# Substitutions in a nanobody against a MarR family regulator

The target is a MarR family transcriptional regulator from Bacillales.

Target sequence: MNQFEQLLIALKQVHESFVDIIQSNDDSGLTHANMFLLFMIHGQGSIKTTDISKYFDITPGAATAIADKLESLGLIARERDKKDRRVVVISLTDQGKEFLQRKRNKNVKLFEEILKDFTYEEITSVISSLQKITQAIAIYKGSK

Starting nanobody, numbered sequentially rather than by an antibody scheme: EVQLVESGGGLVQAGGSLRLSCVASGIGTLSPNMAWYRQPPGNERDWVATIILDKTFYADSVKGRFTVSRDNAKNTLYLQMNSLEPEDTATYYCWDVFLEIWGQGTLVTVSS

Predicted starting complex, target first:
Amino acid sequence: MNQFEQLLIALKQVHESFVDIIQSNDDSGLTHANMFLLFMIHGQGSIKTTDISKYFDITPGAATAIADKLESLGLIARERDKKDRRVVVISLTDQGKEFLQRKRNKNVKLFEEILKDFTYEEITSVISSLQKITQAIAIYKGSK
Amino acid sequence: EVQLVESGGGLVQAGGSLRLSCVASGIGTLSPNMAWYRQPPGNERDWVATIILDKTFYADSVKGRFTVSRDNAKNTLYLQMNSLEPEDTATYYCWDVFLEIWGQGTLVTVSS
């Protein structure tokens, strides 16, 4: 097996394992899509409800159901836009912001436990190698 | 200990252009999830633009005039601002969405 084939297999295995352990340790009752939407709102401050259906290529009814669930949990708030009352804008509540921070901290602690036998130097070396790969991919994309 | 540093601000006449830069220092590469905010004098910070997983998003007030981009080789986030107006006057900040850290800000003043 070529060393680059081994690298591609390793990257896929790590990614799949990462996703699996995060989801297995998530007791919030939220799907990956729900969590990603919260992160997207966080990154933009607020979004229009129509943006949900575009991001996930789903019906407006399905997007409303996701928003209803997150609002019922107190994680988002919906308001009509001041300039166009037909537009509904959603944003994170303080509880939603705290929820994302707790999830981040929980996941960091989980990985501290999983990787507890790694030294600081080993963790740093992995980070450095992954950064080099990311940079090489970015350079390749920019050259096309 | 990631620090974000903005640059490229300054005084520009209405209708002009500026390109802001944000660089990350320390061990980290810029996150794939970055945002630009601005704080007009005497007001709260307002969202300007976001880049998440190669998708870009813009506030309605800047759509079509501003472009966010990332050059991963230079570890730099950019905000290209065209057709500047006096209401674009603000201190501009980059923000790492995941780490929730702010840069120090760079002042943009648009004169009439």
């Amino acid at each position: 097996m070529n060393q680059f084939e081994q690298l591609l297999i390793a990257l896929k295995q790590v990614h799949e394992s990462f996703v699996d352990i995060i989801q297995s340790n998530d007791d919030s009752g939220l799907t990956h899509a729900n969590m990603f939407l919260l992160f997207m709102i966080h990154g933009q401050g607020s979004i229009k409800t129509t943006d949900i259906s575009k991001y996930f290529d789903i019906t407006p009814g399905a997007a409303t159901a996701i928003a209803d669930k997150l609002e019922s949990l107190g994680l988002i708030a919906r308001e009509r836009d001041k300039k166009d009352r037909r537009v509904v804008v959603i944003s994170l509540t303080d509880q939603g912001k705290e929820f994302l921070q707790r999830k981040r901290n929980k996941n960091v602690k989980l990985f501290e436990e999983i990787l507890k036998d790694f030294t600081y130097e080993e963790i740093t070396s992995v980070i450095s190698s992954l950064q080099k790969i990311t940079q090489a991919i970015a350079i390749y994309k920019g050259s096309k | 200990e990631v620090q974000l540093v903005e640059s490229g601000g300054g005084l520009v006449q209405a209708g002009g252009s500026l390109r802001l830069s944000c660089v990350a220092s320390g061990i980290g590469t810029l996150s794939p999830n970055m945002a630009w905010y601005r704080q007009p004098p005497g007001n709260e910070r307002d969202w300007v633009a976001t880049i998440i997983l190669d998708k870009t998003f813009y506030a309605d007030s800047v759509k079509g005039r501003f472009t966010v981009s990332r050059d991963n080789a230079k570890n730099t986030l950019y905000l290209q601002m065209n057709s500047l107006e006096p209401e674009d006057t603000a201190t501009y900040y980059c923000w790492d969405v995941f780490l929730e850290i702010w840069g120090q800000g760079t002042l943009v003043t648009v004169s009439s």

Every structure and outcome described here is computed, and none comes from a measurement.

1. What happens with Trp95Phe, which puts a smaller aromatic ring in CDR3 of a starting nanobody that cannot be placed reliably on the target? The substitution is predicted to be deleterious, and the starting design remains the parent, the best so far and the basis for the next design. The variant's placement is also uncertain, so no contact explains the result.

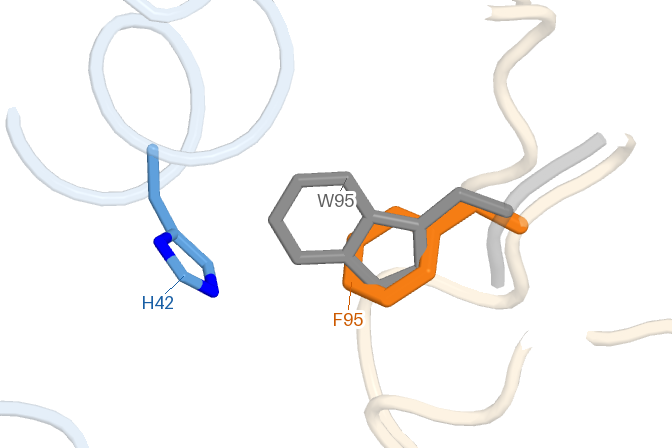
Trp95Phe is shown near target His42, with the old side chain in gray, the new one in orange and target residues in blue. Dashes in these pictures mark polar contacts in a single prediction; the text goes by what most predictions agree on, which may be fewer bonds.

2. Does Leu99Gln, which swaps a CDR3 leucine with no established contacts for a polar amide, make a difference? This design is a poorer predicted binder and is dropped. It has no dependable binding geometry from which to infer a cause.

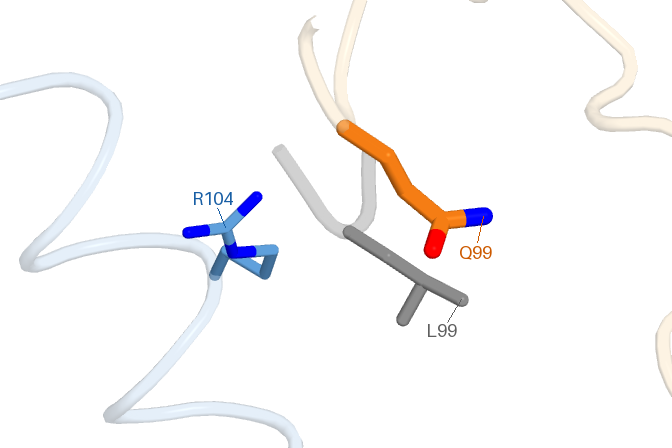
Leu99Gln is shown with target Arg104.

3. How does Glu100Asp fare, keeping the negative charge but shortening a CDR3 side chain with no known partner? The calculation disfavors it, and the parent stays. The complex is still too uncertain to say whether the shorter reach matters.

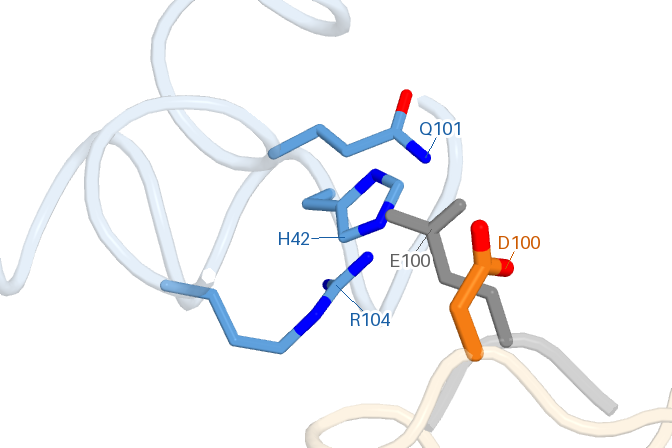
Glu100Asp is shown with target His42, Gln101 and Arg104.

4. In CDR1, Thr29 likewise has no assigned contacts, so what comes of adding a charge with Thr29Asp? The modelled interaction gets weaker, and threonine is retained. With the nanobody still unsettled on the target, the reason is unclear.

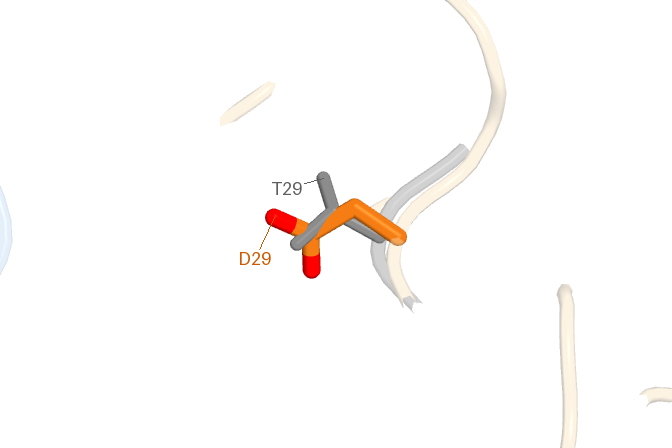
Thr29Asp is shown with the old binder laid onto the new pose and no target residue near enough to draw.

5. What is the effect of Ile27Thr, which makes another CDR1 residue of undefined role smaller and more polar? The design is predicted to bind more weakly and is set aside. Again there is no trustworthy interface to interpret.

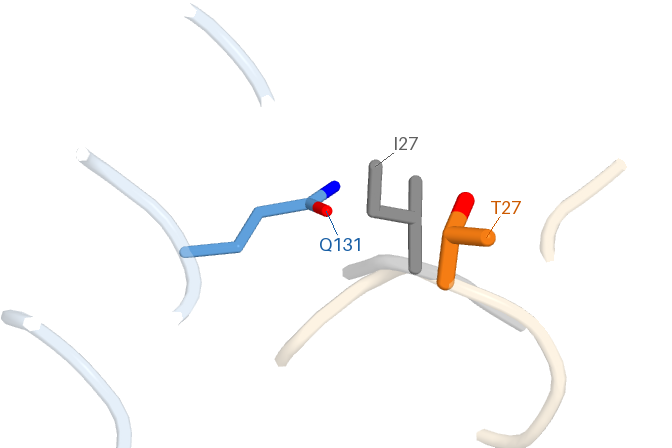
Ile27Thr is shown near target Gln131, with the old binder superimposed on the new pose.

6. What follows from Ile52Met, which replaces a branched CDR2 side chain, also without defined contacts, with a longer, flexible one? The substitution is predicted to be beneficial, and this design becomes the parent. The nanobody now adopts a credible position, with Met52 against Phe39 and Met40 on a target helix. Methionine can mold itself to aromatic and aliphatic neighbors, which may help it settle on this hydrophobic patch.

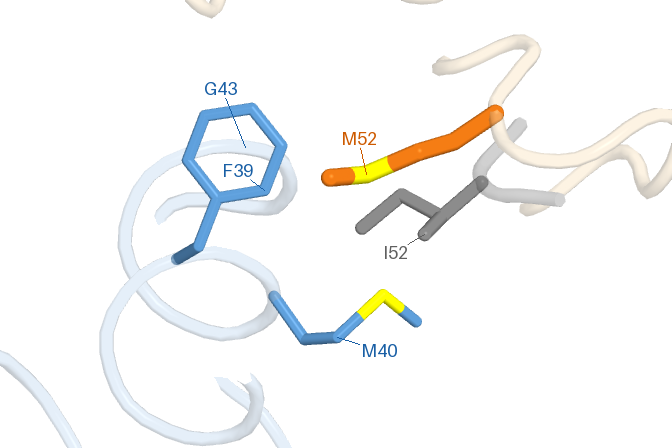
Ile52Met is shown with target Phe39, Met40 and Gly43.

7. Binder Leu99 only grazes target Arg104, so how does Leu99Glu, placing an acid near that positive charge, turn out? The modelled interaction gets much weaker, and leucine stays. The nanobody loses its defined position, so no salt bridge can be established. Both glutamine and glutamate do worse than leucine here, suggesting that the loop prefers a nonpolar residue even where direct contact is slight.

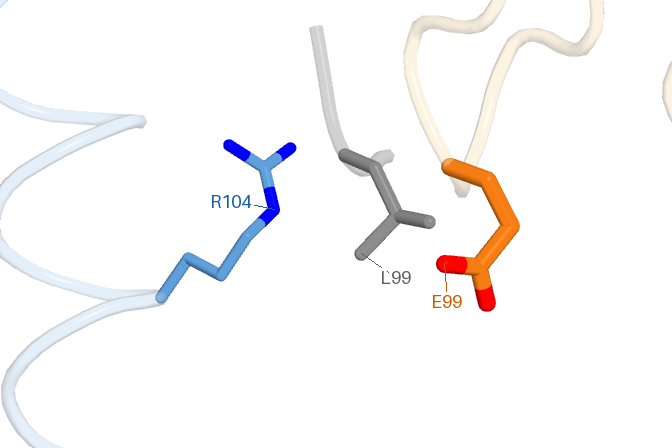
Leu99Glu is shown beside target Arg104.

8. In CDR2, Thr50 hydrogen-bonds to the backbone of target Gly43; what does removing its methyl group with Thr50Ser do? The result is a better predicted binder and the new parent. Ser50 keeps the hydrogen bond, binder Met52 now also reaches target Gly43, and the backbone of binder Asn72 bonds to target Gln135. Binder Lys63 comes near target Lys48, a potentially repulsive pairing. The smaller side chain may allow a closer fit that outweighs this cost.

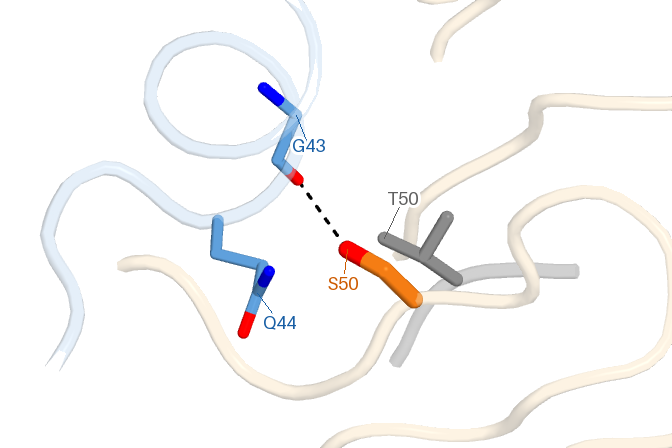
Thr50Ser is shown with target Gly43 and Gln44.

9. Phe98 in CDR3 rests against target Phe39 and Arg104, with a backbone hydrogen bond to the arginine; does the hydroxyl added by Phe98Tyr matter? The calculation favors it, and Tyr98 is carried forward. Tyrosine makes the same contacts, so they do not account for the gain. Its more polar ring may simply suit a site beside a charged residue.

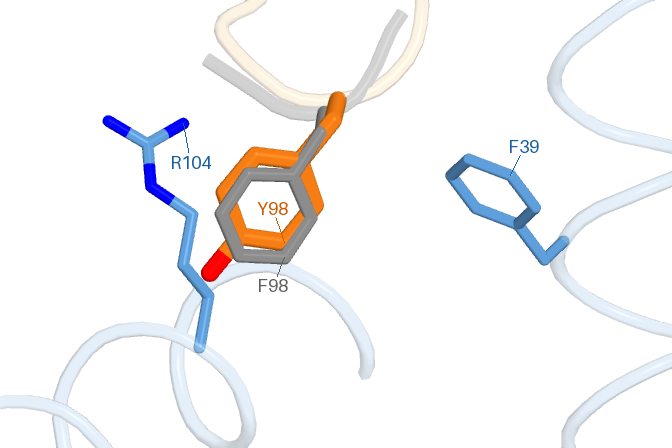
Phe98Tyr is shown with target Phe39 and Arg104.

10. Binder Ser50 bonds to the target's Gly43 backbone, Met52 lies against target Phe39, Met40 and Gly43, and Glu100 both touches and hydrogen-bonds to target His42. What do Ser50Thr, Met52Leu and Glu100Asp do together? The design is predicted to bind far more weakly, and none of the three is kept. No reliable arrangement of the complex remains. Restoring threonine reverses an earlier gain and may contribute, but the loss cannot be assigned to one substitution.

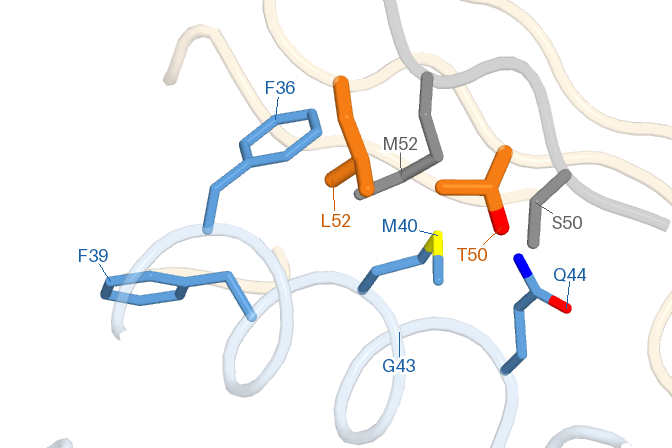
Met52Leu and Ser50Thr are shown with target Phe36, Phe39, Met40, Gly43 and Gln44.

11. Binder Thr29 brushes target Gln131 and Gln135, while Trp95 and Glu100 both sit against target His42, the glutamate also hydrogen-bonding to it. How does the combination of Thr29Val, Trp95Phe and Glu100Asp compare? It is a far better predicted binder and takes over as the parent. Val29 packs against target Gln131, Phe95 meets target His42 and Gly43, and Asp100 keeps the hydrogen bond to His42. Framework Tyr37 now contacts target Gly43 and bonds to the backbones of Gly43 and Gly45. In exchange, binder Asn33 leaves target Phe39, and Gly43 loses its bond to binder Ser50 and its packing with Met52. A smaller ring at position 95 may let Tyr37 approach the target backbone, though no substitution can be credited alone. Trp95Phe and Glu100Asp are each disfavored in the starting design, so their effects may depend on the surrounding sequence.

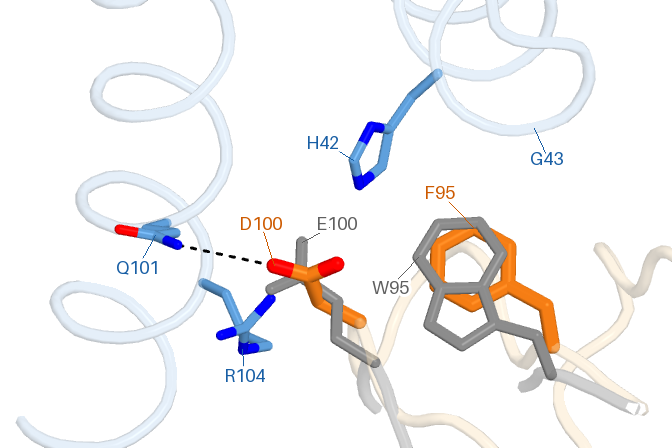
Glu100Asp and Trp95Phe are shown with target His42, Gly43, Gln101 and Arg104.

12. Lys55 in CDR2 makes only glancing contact with target Tyr55; what if Lys55Met removes its charge? The substitution is predicted to be neutral, and the parent keeps lysine. Met55 does lie against target Phe36, but this extra hydrophobic contact apparently brings little net benefit.

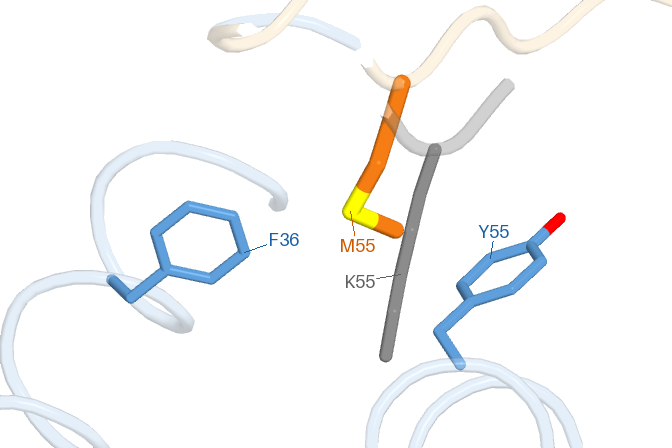
Lys55Met is shown with target Phe36 and Tyr55.

13. Binder Met52 now spans target Phe36, Phe39 and Met40, so what does shortening it with Met52Val do? The modelled interaction is about as strong as before, and methionine is retained. Valine holds on to Phe36 and Met40 but gives up Phe39. In this parent, a smaller hydrophobic residue seems sufficient, perhaps because CDR3 also covers target Phe39.

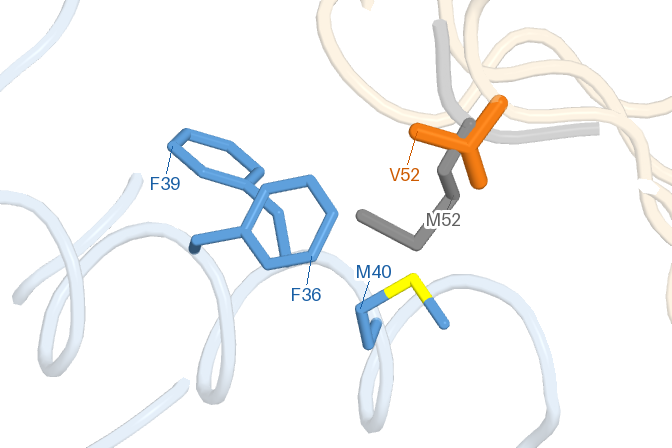
Met52Val is shown with target Phe36, Phe39 and Met40.

14. With binder Ser50 now only skimming target Gly43 and Gln44, what is the effect of removing its side chain by Ser50Gly? This is predicted to be deleterious, so serine stays. Gly50 has no persistent contact with the target, and binder Val29 loses its packing against target Gln131. Glycine may loosen the strand and shift the nanobody enough to disturb a distant contact.

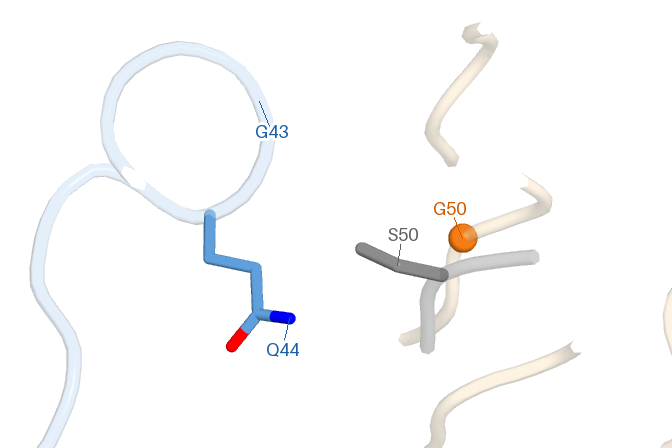
Ser50Gly is shown with target Gly43 and Gln44.

15. Phe57 in CDR2 leans on target Met40 and Tyr55; how does Phe57Tyr fare? Predicted binding is essentially unchanged, and the substitution is not adopted. Tyrosine touches the same residues, which suggests that the ring does the work and the hydroxyl is merely tolerated.

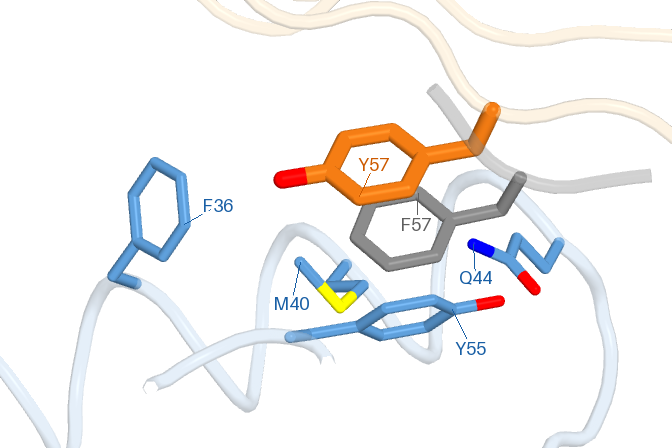
Phe57Tyr is shown with target Phe36, Met40, Gln44 and Tyr55.

16. Val97 in CDR3 nestles against target Phe39, His42 and Gly43; what comes of trimming it with Val97Ala? The calculation has no clear preference, and the parent stands. Alanine keeps only the contact with His42. The contacts do not explain why losing the others costs so little.

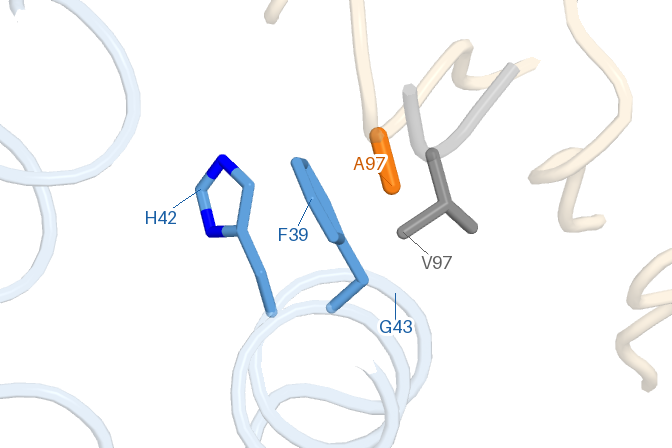
Val97Ala is shown with target Phe39, His42 and Gly43.

The best design overall is design 11, which carries Thr29Val, Thr50Ser, Ile52Met, Trp95Phe, Phe98Tyr and Glu100Asp. It is predicted to bind far more tightly than the starting nanobody, and its interface is modelled with confidence.

Final sequence: EVQLVESGGGLVQAGGSLRLSCVASGIGVLSPNMAWYRQPPGNERDWVASIMLDKTFYADSVKGRFTVSRDNAKNTLYLQMNSLEPEDTATYYCFDVYLDIWGQGTLVTVSS

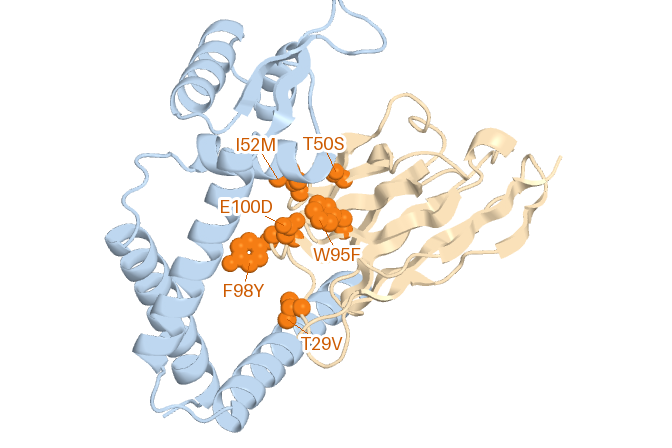
The whole final complex is shown with the target in pale blue, the binder in pale orange and the side chains that differ from the start as orange spheres.

Against this target, the predictions favor hydrophobic cover for Phe36, Phe39 and Met40. On the binder, that means methionine or valine at 52, phenylalanine or tyrosine at 57, and tyrosine at 98, which also engages target Arg104. Valine and alanine serve about equally at 97.

Along the target stretch from His42 to Gly45, they favor close packing combined with hydrogen bonds. Framework Tyr37 bonds to the target backbone, framework Trp47 lies against target Gln44, and serine is preferred at binder position 50. Binder Phe95 and Asp100 meet target His42 and are favored as a set with Val29, which reaches target Gln131.

The predictions argue against glutamine or glutamate in place of binder Leu99, despite the nearby target arginine, and against glycine or threonine at 50. More tentatively, since those complexes are poorly defined, they also disfavor making CDR1 more polar with Thr27 or Asp29.